A phenylalanine on one of the target's helices sat at the heart of this site, part of a nonpolar patch bordered by glutamates. It belonged to the UPF0223 protein SSP1692, from the Terrabacteria group, and the binder facing it was a nanobody. Every structure and every effect on binding described here was predicted by computation, not measured.

The target was this chain: MEYQYPIDLDWSNDEMMQVVSFFNAVESYYESSVEGEKLLDRYKQFKKIVPGKAEEKQIFKEFENSSGYSSYHAVKAVQSSPDQKLFSAKSK

The nanobody began as this one: EVQLVESGGGLVQPGRSLTLSCAASGFKFGIAIMGWYRQAPGKQRELVAAIFLSRTIYADSVKGRFTISRDNAKNSIYLQMNSLRPEDTALYYCAAHRLLTGRLYWGQGTQVTVSS

Folding the sequences together gives this model.
Amino acid sequence: MEYQYPIDLDWSNDEMMQVVSFFNAVESYYESSVEGEKLLDRYKQFKKIVPGKAEEKQIFKEFENSSGYSSYHAVKAVQSSPDQKLFSAKSK
Amino acid sequence: EVQLVESGGGLVQPGRSLTLSCAASGFKFGIAIMGWYRQAPGKQRELVAAIFLSRTIYADSVKGRFTISRDNAKNSIYLQMNSLRPEDTALYYCAAHRLLTGRLYWGQGTQVTVSS
């Protein structure tokens, strides 16, 4: 598989799997729990593939429309509590 | 239970077109990675095309000739194969990669044969 130009929105297989690994962490946040370090590490890899804020918002919207899960909320929750190891949307 | 059912394979002449379909059930279709792989006799199974949300990838050997598409209302993906060549002859598999479990699921395959 070869890297595709970002403006064409064609990802390599490796890039797609890295993007998917971030959304797997978001899904875990909502379905069970996720380690904050894991979610942030995967978010960093996602941002290398999708560095633009506009494109990030579009993909987050597509994922939320299909899943009901807010990737923004998950990232924000982890960023806001750096001392906490384990995060879940169900922890209230 | 995850089920993937391919259809649309057959024998076609070089230069012709064929459309494969895969109907999926048993998982959240809209957020899975869906894809087509193929395996020729004696070869390793290789990625042909994949789709996640609205983004696609293609193997270099099919880029510009094949188009993957997704219809979330029908829980289906399609592979439009144009300008078919004898080297496209293979058993074509629908595949699903579920995000939560990380598991990869396969259909039974549909045979595509490109021959004069």
């Amino acid at each position: 598989m070869e890297y595709q130009y970002p403006i064409d929105l064609d990802w390599s297989n490796d890039e797609m799997m890295q993007v998917v690994s971030f959304f797997n962490a978001v899904e875990s946040y909502y379905e069970s729990s996720v380690e904050g370090e894991k979610l942030l590490d995967r978010y960093k890899q996602f941002k290398k593939i999708v560095p633009g804020k506009a494109e990030e918002k579009q993909i987050f919207k597509e994922f939320e429309n299909s899943s009901g899960y807010s990737s923004y909320h998950a990232v924000k929750a982890v960023q806001s509590s750096p001392d906490q190891k384990l995060f879940s949307a169900k922890s209230k | 239970e995850v089920q993937l059912v391919e259809s649309g394979g057959g024998l076609v002449q070089p230069g012709r077109s064929l459309t494969l379909s895969c109907a999926a059930s048993g998982f959240k279709f809209g957020i899975a990675i869906m894809g087509w792989y193929r395996q020729a006799p004696g070869k390793q199974r290789e990625l042909v095309a994949a789709i996640f949300l609205s983004r696609t990838i293609y193997a270099d050997s099919v880029k510009g000739r094949f188009t993957i598409s997704r219809d979330n209302a029908k829980n289906s993906i399609y592979l439009q194969m144009n300008s078919l060549r004898p080297e496209d002859t293979a058993l074509y598999y629908c595949a699903a990669h579920r995000l939560l479990t990380g598991r990869l699921y396969w259909g039974q395959g549909t045979q595509v044969t490109v021959s004069s």

Numbering ran sequentially along each chain, without an antibody scheme. That phenylalanine, the target's Phe23, met the binder's Phe52 in CDR2 and Leu99 in CDR3. Each candidate was made from, and compared with, the best design so far, which I'll call the parent sequence.

The first candidate was Ser54→Phe + Leu100→Gln. Ser54, in CDR2, had hydrogen-bonded to the target's Glu62, while Leu100, in CDR3, had rested on target Glu27 and made backbone hydrogen bonds to it and Asn24. Predicted binding was weaker. No reliable pose emerged, and although losing the serine's hydroxyl may have mattered, the two edits could not be separated.

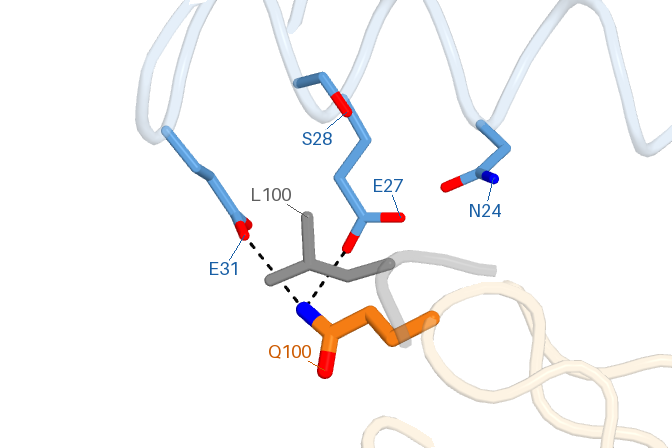
Leu100→Gln near target Asn24, Glu27 and Glu31, with the old side chain gray, the new one orange and target residues blue. Throughout, dashed lines are the polar contacts of just the one model drawn; the text goes by what most predictions agree on, which may be fewer bonds.

Next came Ile33→Gly in CDR1, where the isoleucine had lain against the target's Met17 and Val20. The candidate ranked about level with the parent sequence. Glycine only grazed Val20, and the pose shifted: binder Phe52 gained target Val19, Leu99 left target Phe23, and Leu100 lost its backbone bond to target Glu27. The gain may have offset the losses.

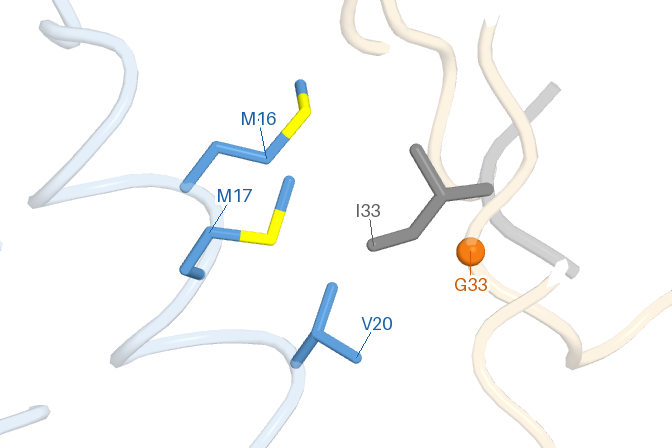
Ile33→Gly beside target Met16, Met17 and Val20.

Leu53→Val changed a CDR2 residue that had nestled against the target's Glu62 and Phe63. This candidate underperformed in silico. Its placement was uncertain, but valine is shorter and branches closer to the backbone, so it may have lacked the reach for that helix.

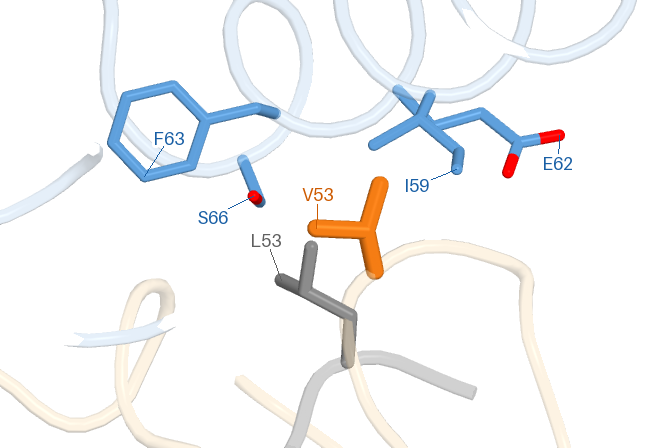
Leu53→Val with target Ile59, Glu62, Phe63 and Ser66.

Ile33→Asp returned to the binder's contact with target Met17 and Val20. It ranked far worse, with no dependable pose. Since removing the side chain had been tolerated, the likely problem was the carboxylate, which is costly to strip of water against a nonpolar surface.

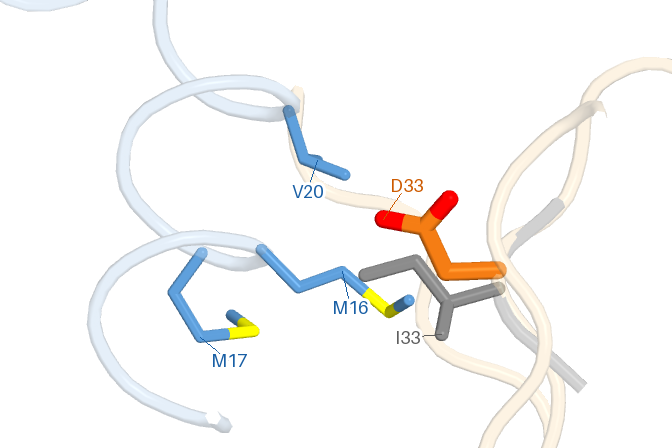
Ile33→Asp laid onto the earlier design's pose, near target Met16, Met17 and Val20.

Then came Lys28→Ser + Arg55→Leu. Lys28, in CDR1, had formed a salt bridge with the target's Glu31 and a hydrogen bond to its Tyr69; Arg55, in CDR2, had leaned on target Trp11 and Ile59. Predicted binding was essentially unchanged. In a shifted pose, Ser28 found no lasting partner and Leu55 met target Val19 and Ile59. CDR3 lost backbone bonds to target Asn24 and Glu27, but Ser54 gained one to target Glu62 and Leu99 settled against Glu27, perhaps in compensation.

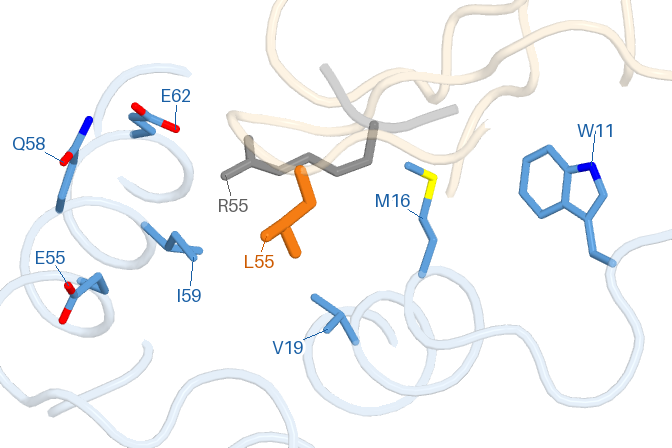
Arg55→Leu among target Trp11, Val19, Ile59 and their neighbours.

Leu99→Val + Leu100→Val shortened the CDR3 pair that had covered target Val20, Phe23 and Glu27 and bonded through the backbone to Asn24 and Glu27. The ranking hardly moved. Val99 touched target Val20, both valines touched Asn24, and binder Ser54 gained a backbone bond to target Glu62. This loop seemed able to sit in more than one way.

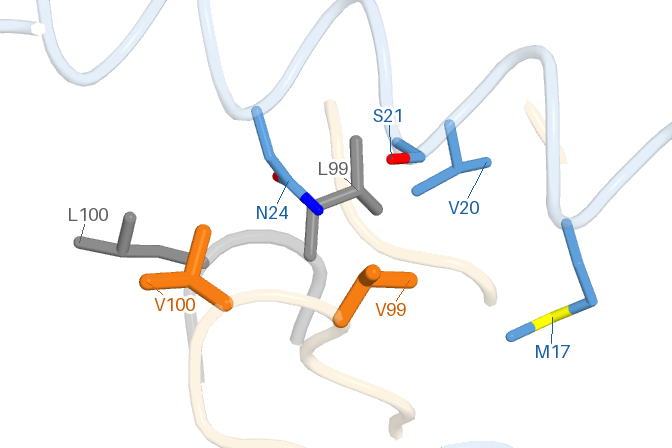
Leu99→Val + Leu100→Val near target Val20 and Asn24, with the old binder laid onto the new pose.

Arg55→Leu was also tried alone, replacing the arginine beside target Trp11 and Ile59. In silico it matched the parent sequence. The pose moved, bringing Leu55 onto target Met16 and Val19, and binder Leu53 onto target Phe23. One set of nonpolar contacts apparently stood in for another.

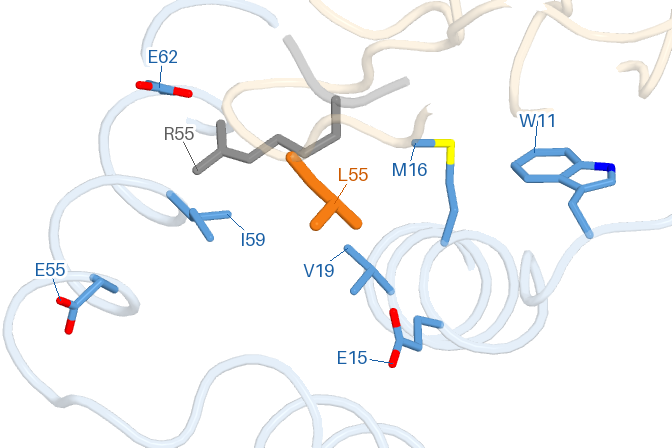
Arg55→Leu with target Trp11, Met16, Val19 and Ile59.

Ile31→Leu altered the CDR1 residue that had fitted against the target's Phe63, Ser66 and Ser67. It gave weaker predicted binding, and the complex could not be modelled with confidence. These side chains are isomers, so the position of the branch probably mattered.

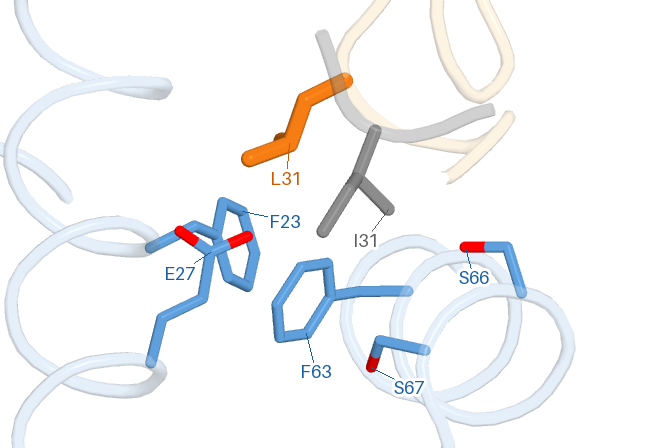
Ile31→Leu facing target Phe63, Ser66 and Ser67.

In CDR2 came Phe52→Met + Thr56→Ile. The phenylalanine had spanned target Met16, Val20 and Phe23, whereas the threonine had only brushed Met16. The candidate underperformed by a wide margin in silico and yielded no trustworthy pose. Trading a flat, rigid ring for a flexible chain was a plausible cause, though the edit at 56 could have contributed.

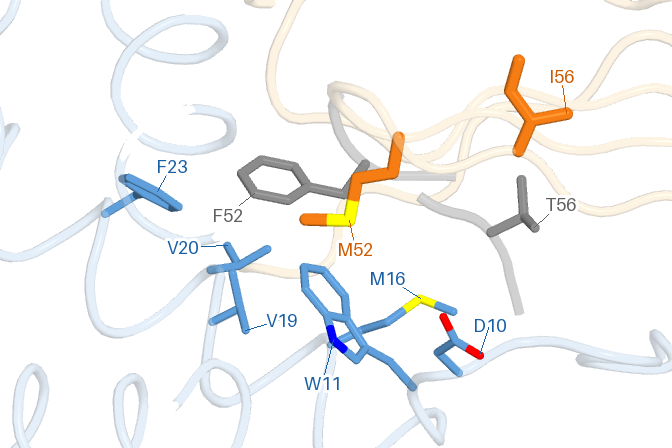
Phe52→Met + Thr56→Ile near target Met16, Val20 and Phe23.

Ile33→Val took one carbon from the side chain lying on target Met17 and Val20. This candidate ranked better and replaced the starting design as the parent sequence. Valine kept Val20 and released Met17, while binder Ser54 added a backbone bond to target Glu62. With glycine neutral and aspartate much poorer, I'd infer that a compact nonpolar group preserved useful packing while letting the loops settle.

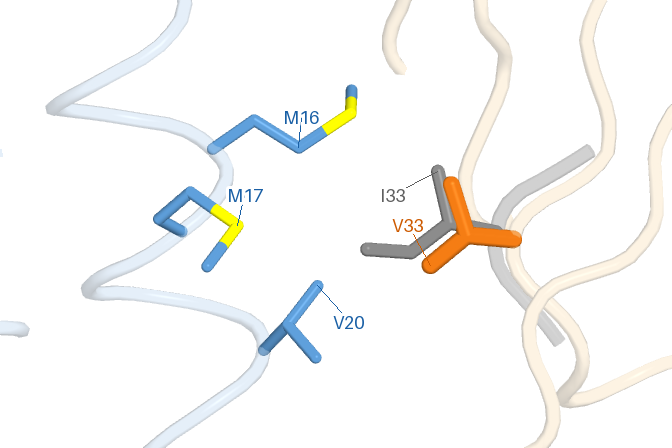
Ile33→Val beside target Met16, Met17 and Val20.

With Val33 in place, Ile31→Leu was tried again, at the contact with target Phe63, Ser66 and Ser67. Predicted binding was far weaker. There was no reliable structure to inspect, but a loss in both backgrounds suggested a preference for isoleucine's shape.

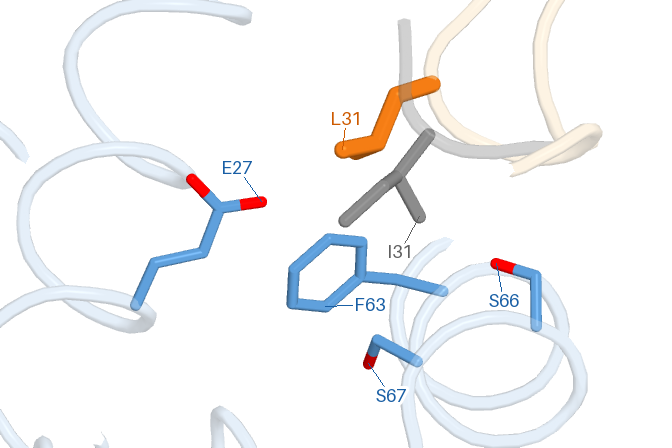
Ile31→Leu with target Glu27, Phe63, Ser66 and Ser67.

Lys28→Ile replaced a lysine that, in this parent sequence, only skimmed the target's Tyr69. The candidate ranked far worse and could not be placed with confidence. So faint a contact did not explain the loss. Serine had been tolerated in an earlier pair, so perhaps this position suited polar residues better than a branched, greasy one.

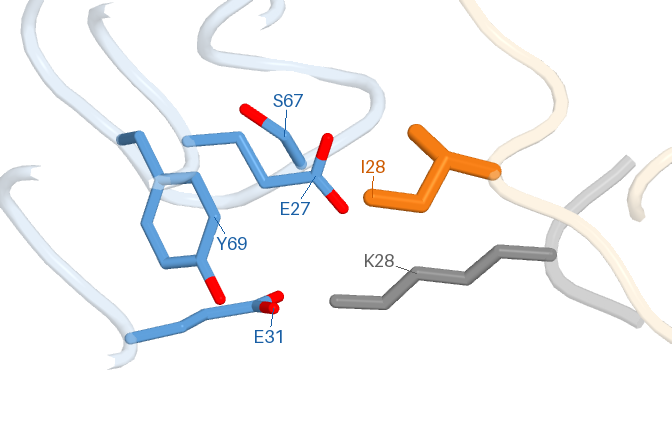
Lys28→Ile near target Glu27, Glu31, Ser67 and Tyr69.

Phe29→Val + Ile57→Asn involved two loops. Phe29, in CDR1, had no persistent target contact, while Ile57, in CDR2, had stretched along target Trp11, Ser12, Asn13 and Met16. The pair underperformed heavily in silico, leaving the pose unresolved. Asparagine may have spoiled the packing, or valine may have removed internal support for CDR1.

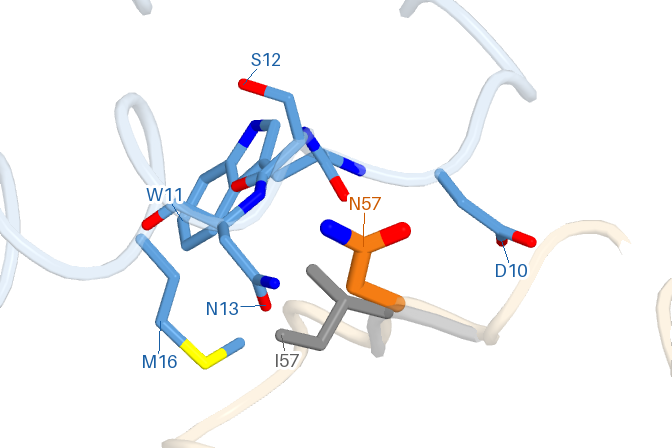
Ile57→Asn laid onto the earlier design's pose, by target Trp11, Ser12, Asn13 and Met16.

In Ser54→Lys + His97→Tyr, the serine had held target Glu62 through side-chain and backbone hydrogen bonds, and the CDR3 histidine had lacked a regular partner. Predicted binding was stronger, and both edits were carried forward. Lys54 lay against Glu62, binder Arg55 gained a salt bridge to that glutamate, and Tyr97 reached target Met17 and Val20. Positive charge near an acid, a larger ring on nonpolar surface, or both could have helped.

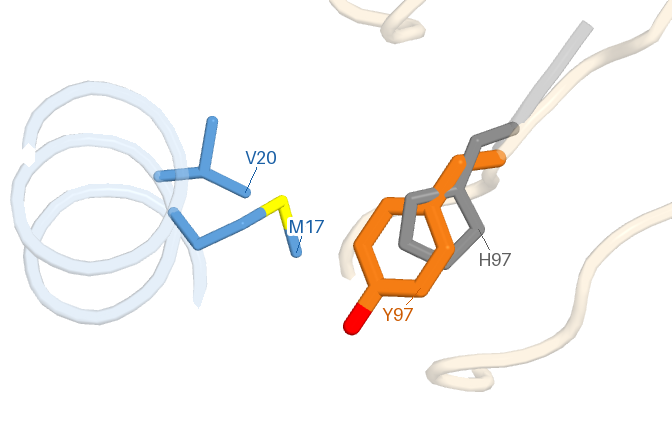
His97→Tyr beside target Met17 and Val20.

Leu53→Asn + Tyr97→Phe followed, changing the leucine on target Glu62 and Phe63 and the tyrosine on target Met17 and Val20. It ranked far worse, without a credible pose. I'd suspect the polar amide at 53, where valine had also fared poorly, but the missing tyrosine hydroxyl could not be ruled out.

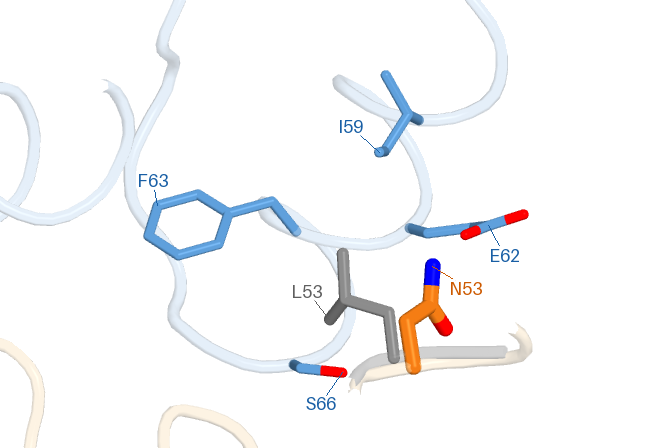
Leu53→Asn laid onto the earlier design's pose, near target Ile59, Glu62 and Phe63.

Gly102→Glu added a side chain at a CDR3 position that had made no consistent contact with the target. It outperformed the parent sequence in silico and was kept. Glu102 lay against target Asn24 and formed a salt bridge with target Arg42, which probably helped by extending the interface onto polar surface.

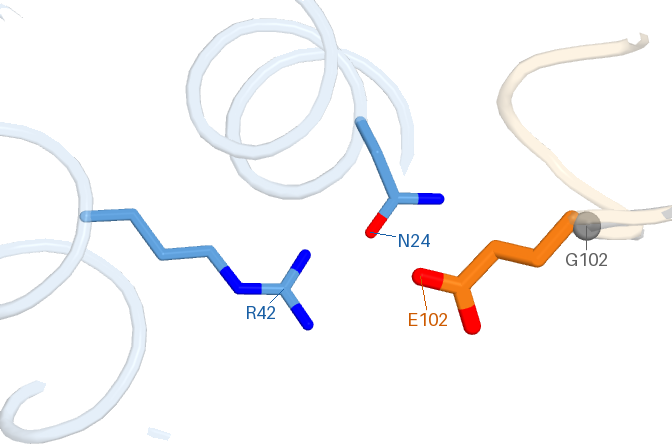
Gly102→Glu with target Asn24 and Arg42.

Thr56→Ala trimmed a CDR2 residue that had lightly brushed target Leu9, Asp10, Trp11 and Met16. The candidate ranked better and became the parent sequence. Alanine made only glancing contact with Leu9 and Met16, so the contacts offered no clear explanation; a smaller residue may simply have fitted more easily beside the target's loop.

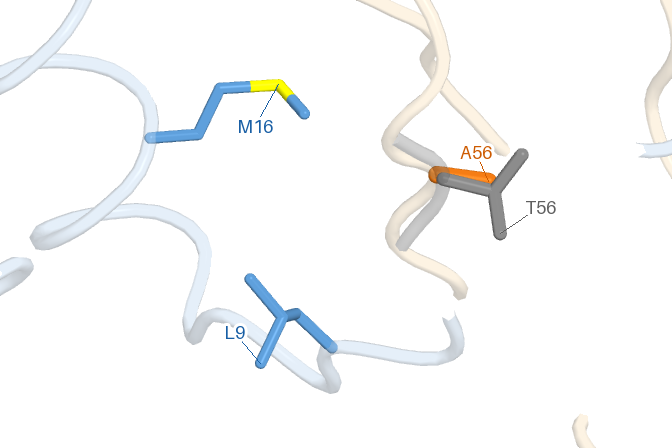
Thr56→Ala near target Leu9 and Met16.

Leu100→Ser replaced the CDR3 leucine that now rested on target Glu27 and Glu31, with a backbone bond to Glu27. Predicted binding stayed about the same, and the edit was not kept. Serine lost the packing but retained the bond, suggesting that the backbone mattered more here than the side chain.

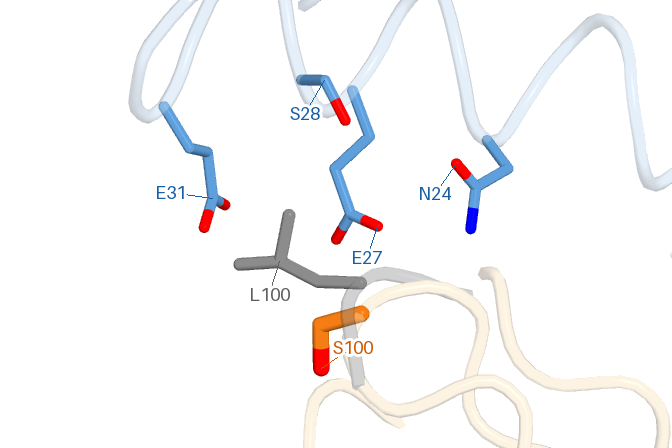
Leu100→Ser beside target Asn24, Glu27, Ser28 and Glu31.

The best design overall therefore carried Ile33→Val + Ser54→Lys + Thr56→Ala + His97→Tyr + Gly102→Glu. It ranked far better than the start, and its interface was predicted with moderate confidence.

Its sequence was: EVQLVESGGGLVQPGRSLTLSCAASGFKFGIAVMGWYRQAPGKQRELVAAIFLKRAIYADSVKGRFTISRDNAKNSIYLQMNSLRPEDTALYYCAAYRLLTERLYWGQGTQVTVSS

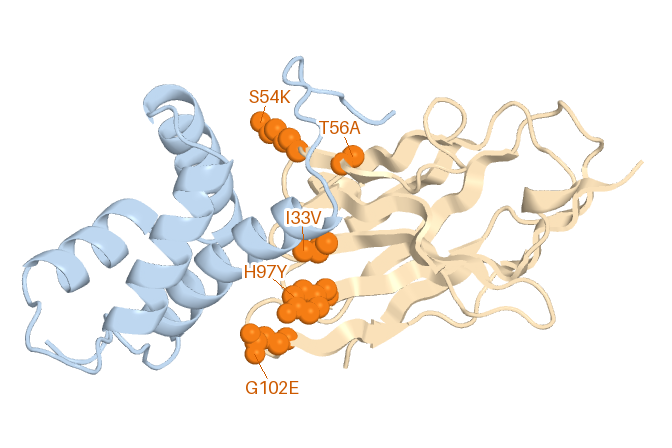
The whole final complex, with the target pale blue, the binder pale orange and side chains that differ from the start as orange spheres.

So what did this target want? The predictions favored a closely fitted nonpolar core: the binder's Phe52 over target Met16, Val20 and Phe23, its Ile31 and Leu53 against target Phe63, and its Ile57 beside target Trp11. They favored small residues nearby, valine at binder position 33 and alanine at 56. Tyrosine at 97, over target Met17 and Val20, and lysine at 54, by target Glu62, were favored as a pair. Glutamate at 102 was favored too, although the final model retained only its contact with target Asn24, without the salt bridge. Binder positions 55, 99 and 100 were more forgiving.

The edits to avoid, by these predictions, were aspartate at binder position 33, isoleucine at 28, and even the conservative swaps to leucine at 31 or valine at 53. Less certainly, because each came with a second edit, the predictions also argued against losing the ring at 52, placing phenylalanine at 54, or putting a polar amide at 53 or 57.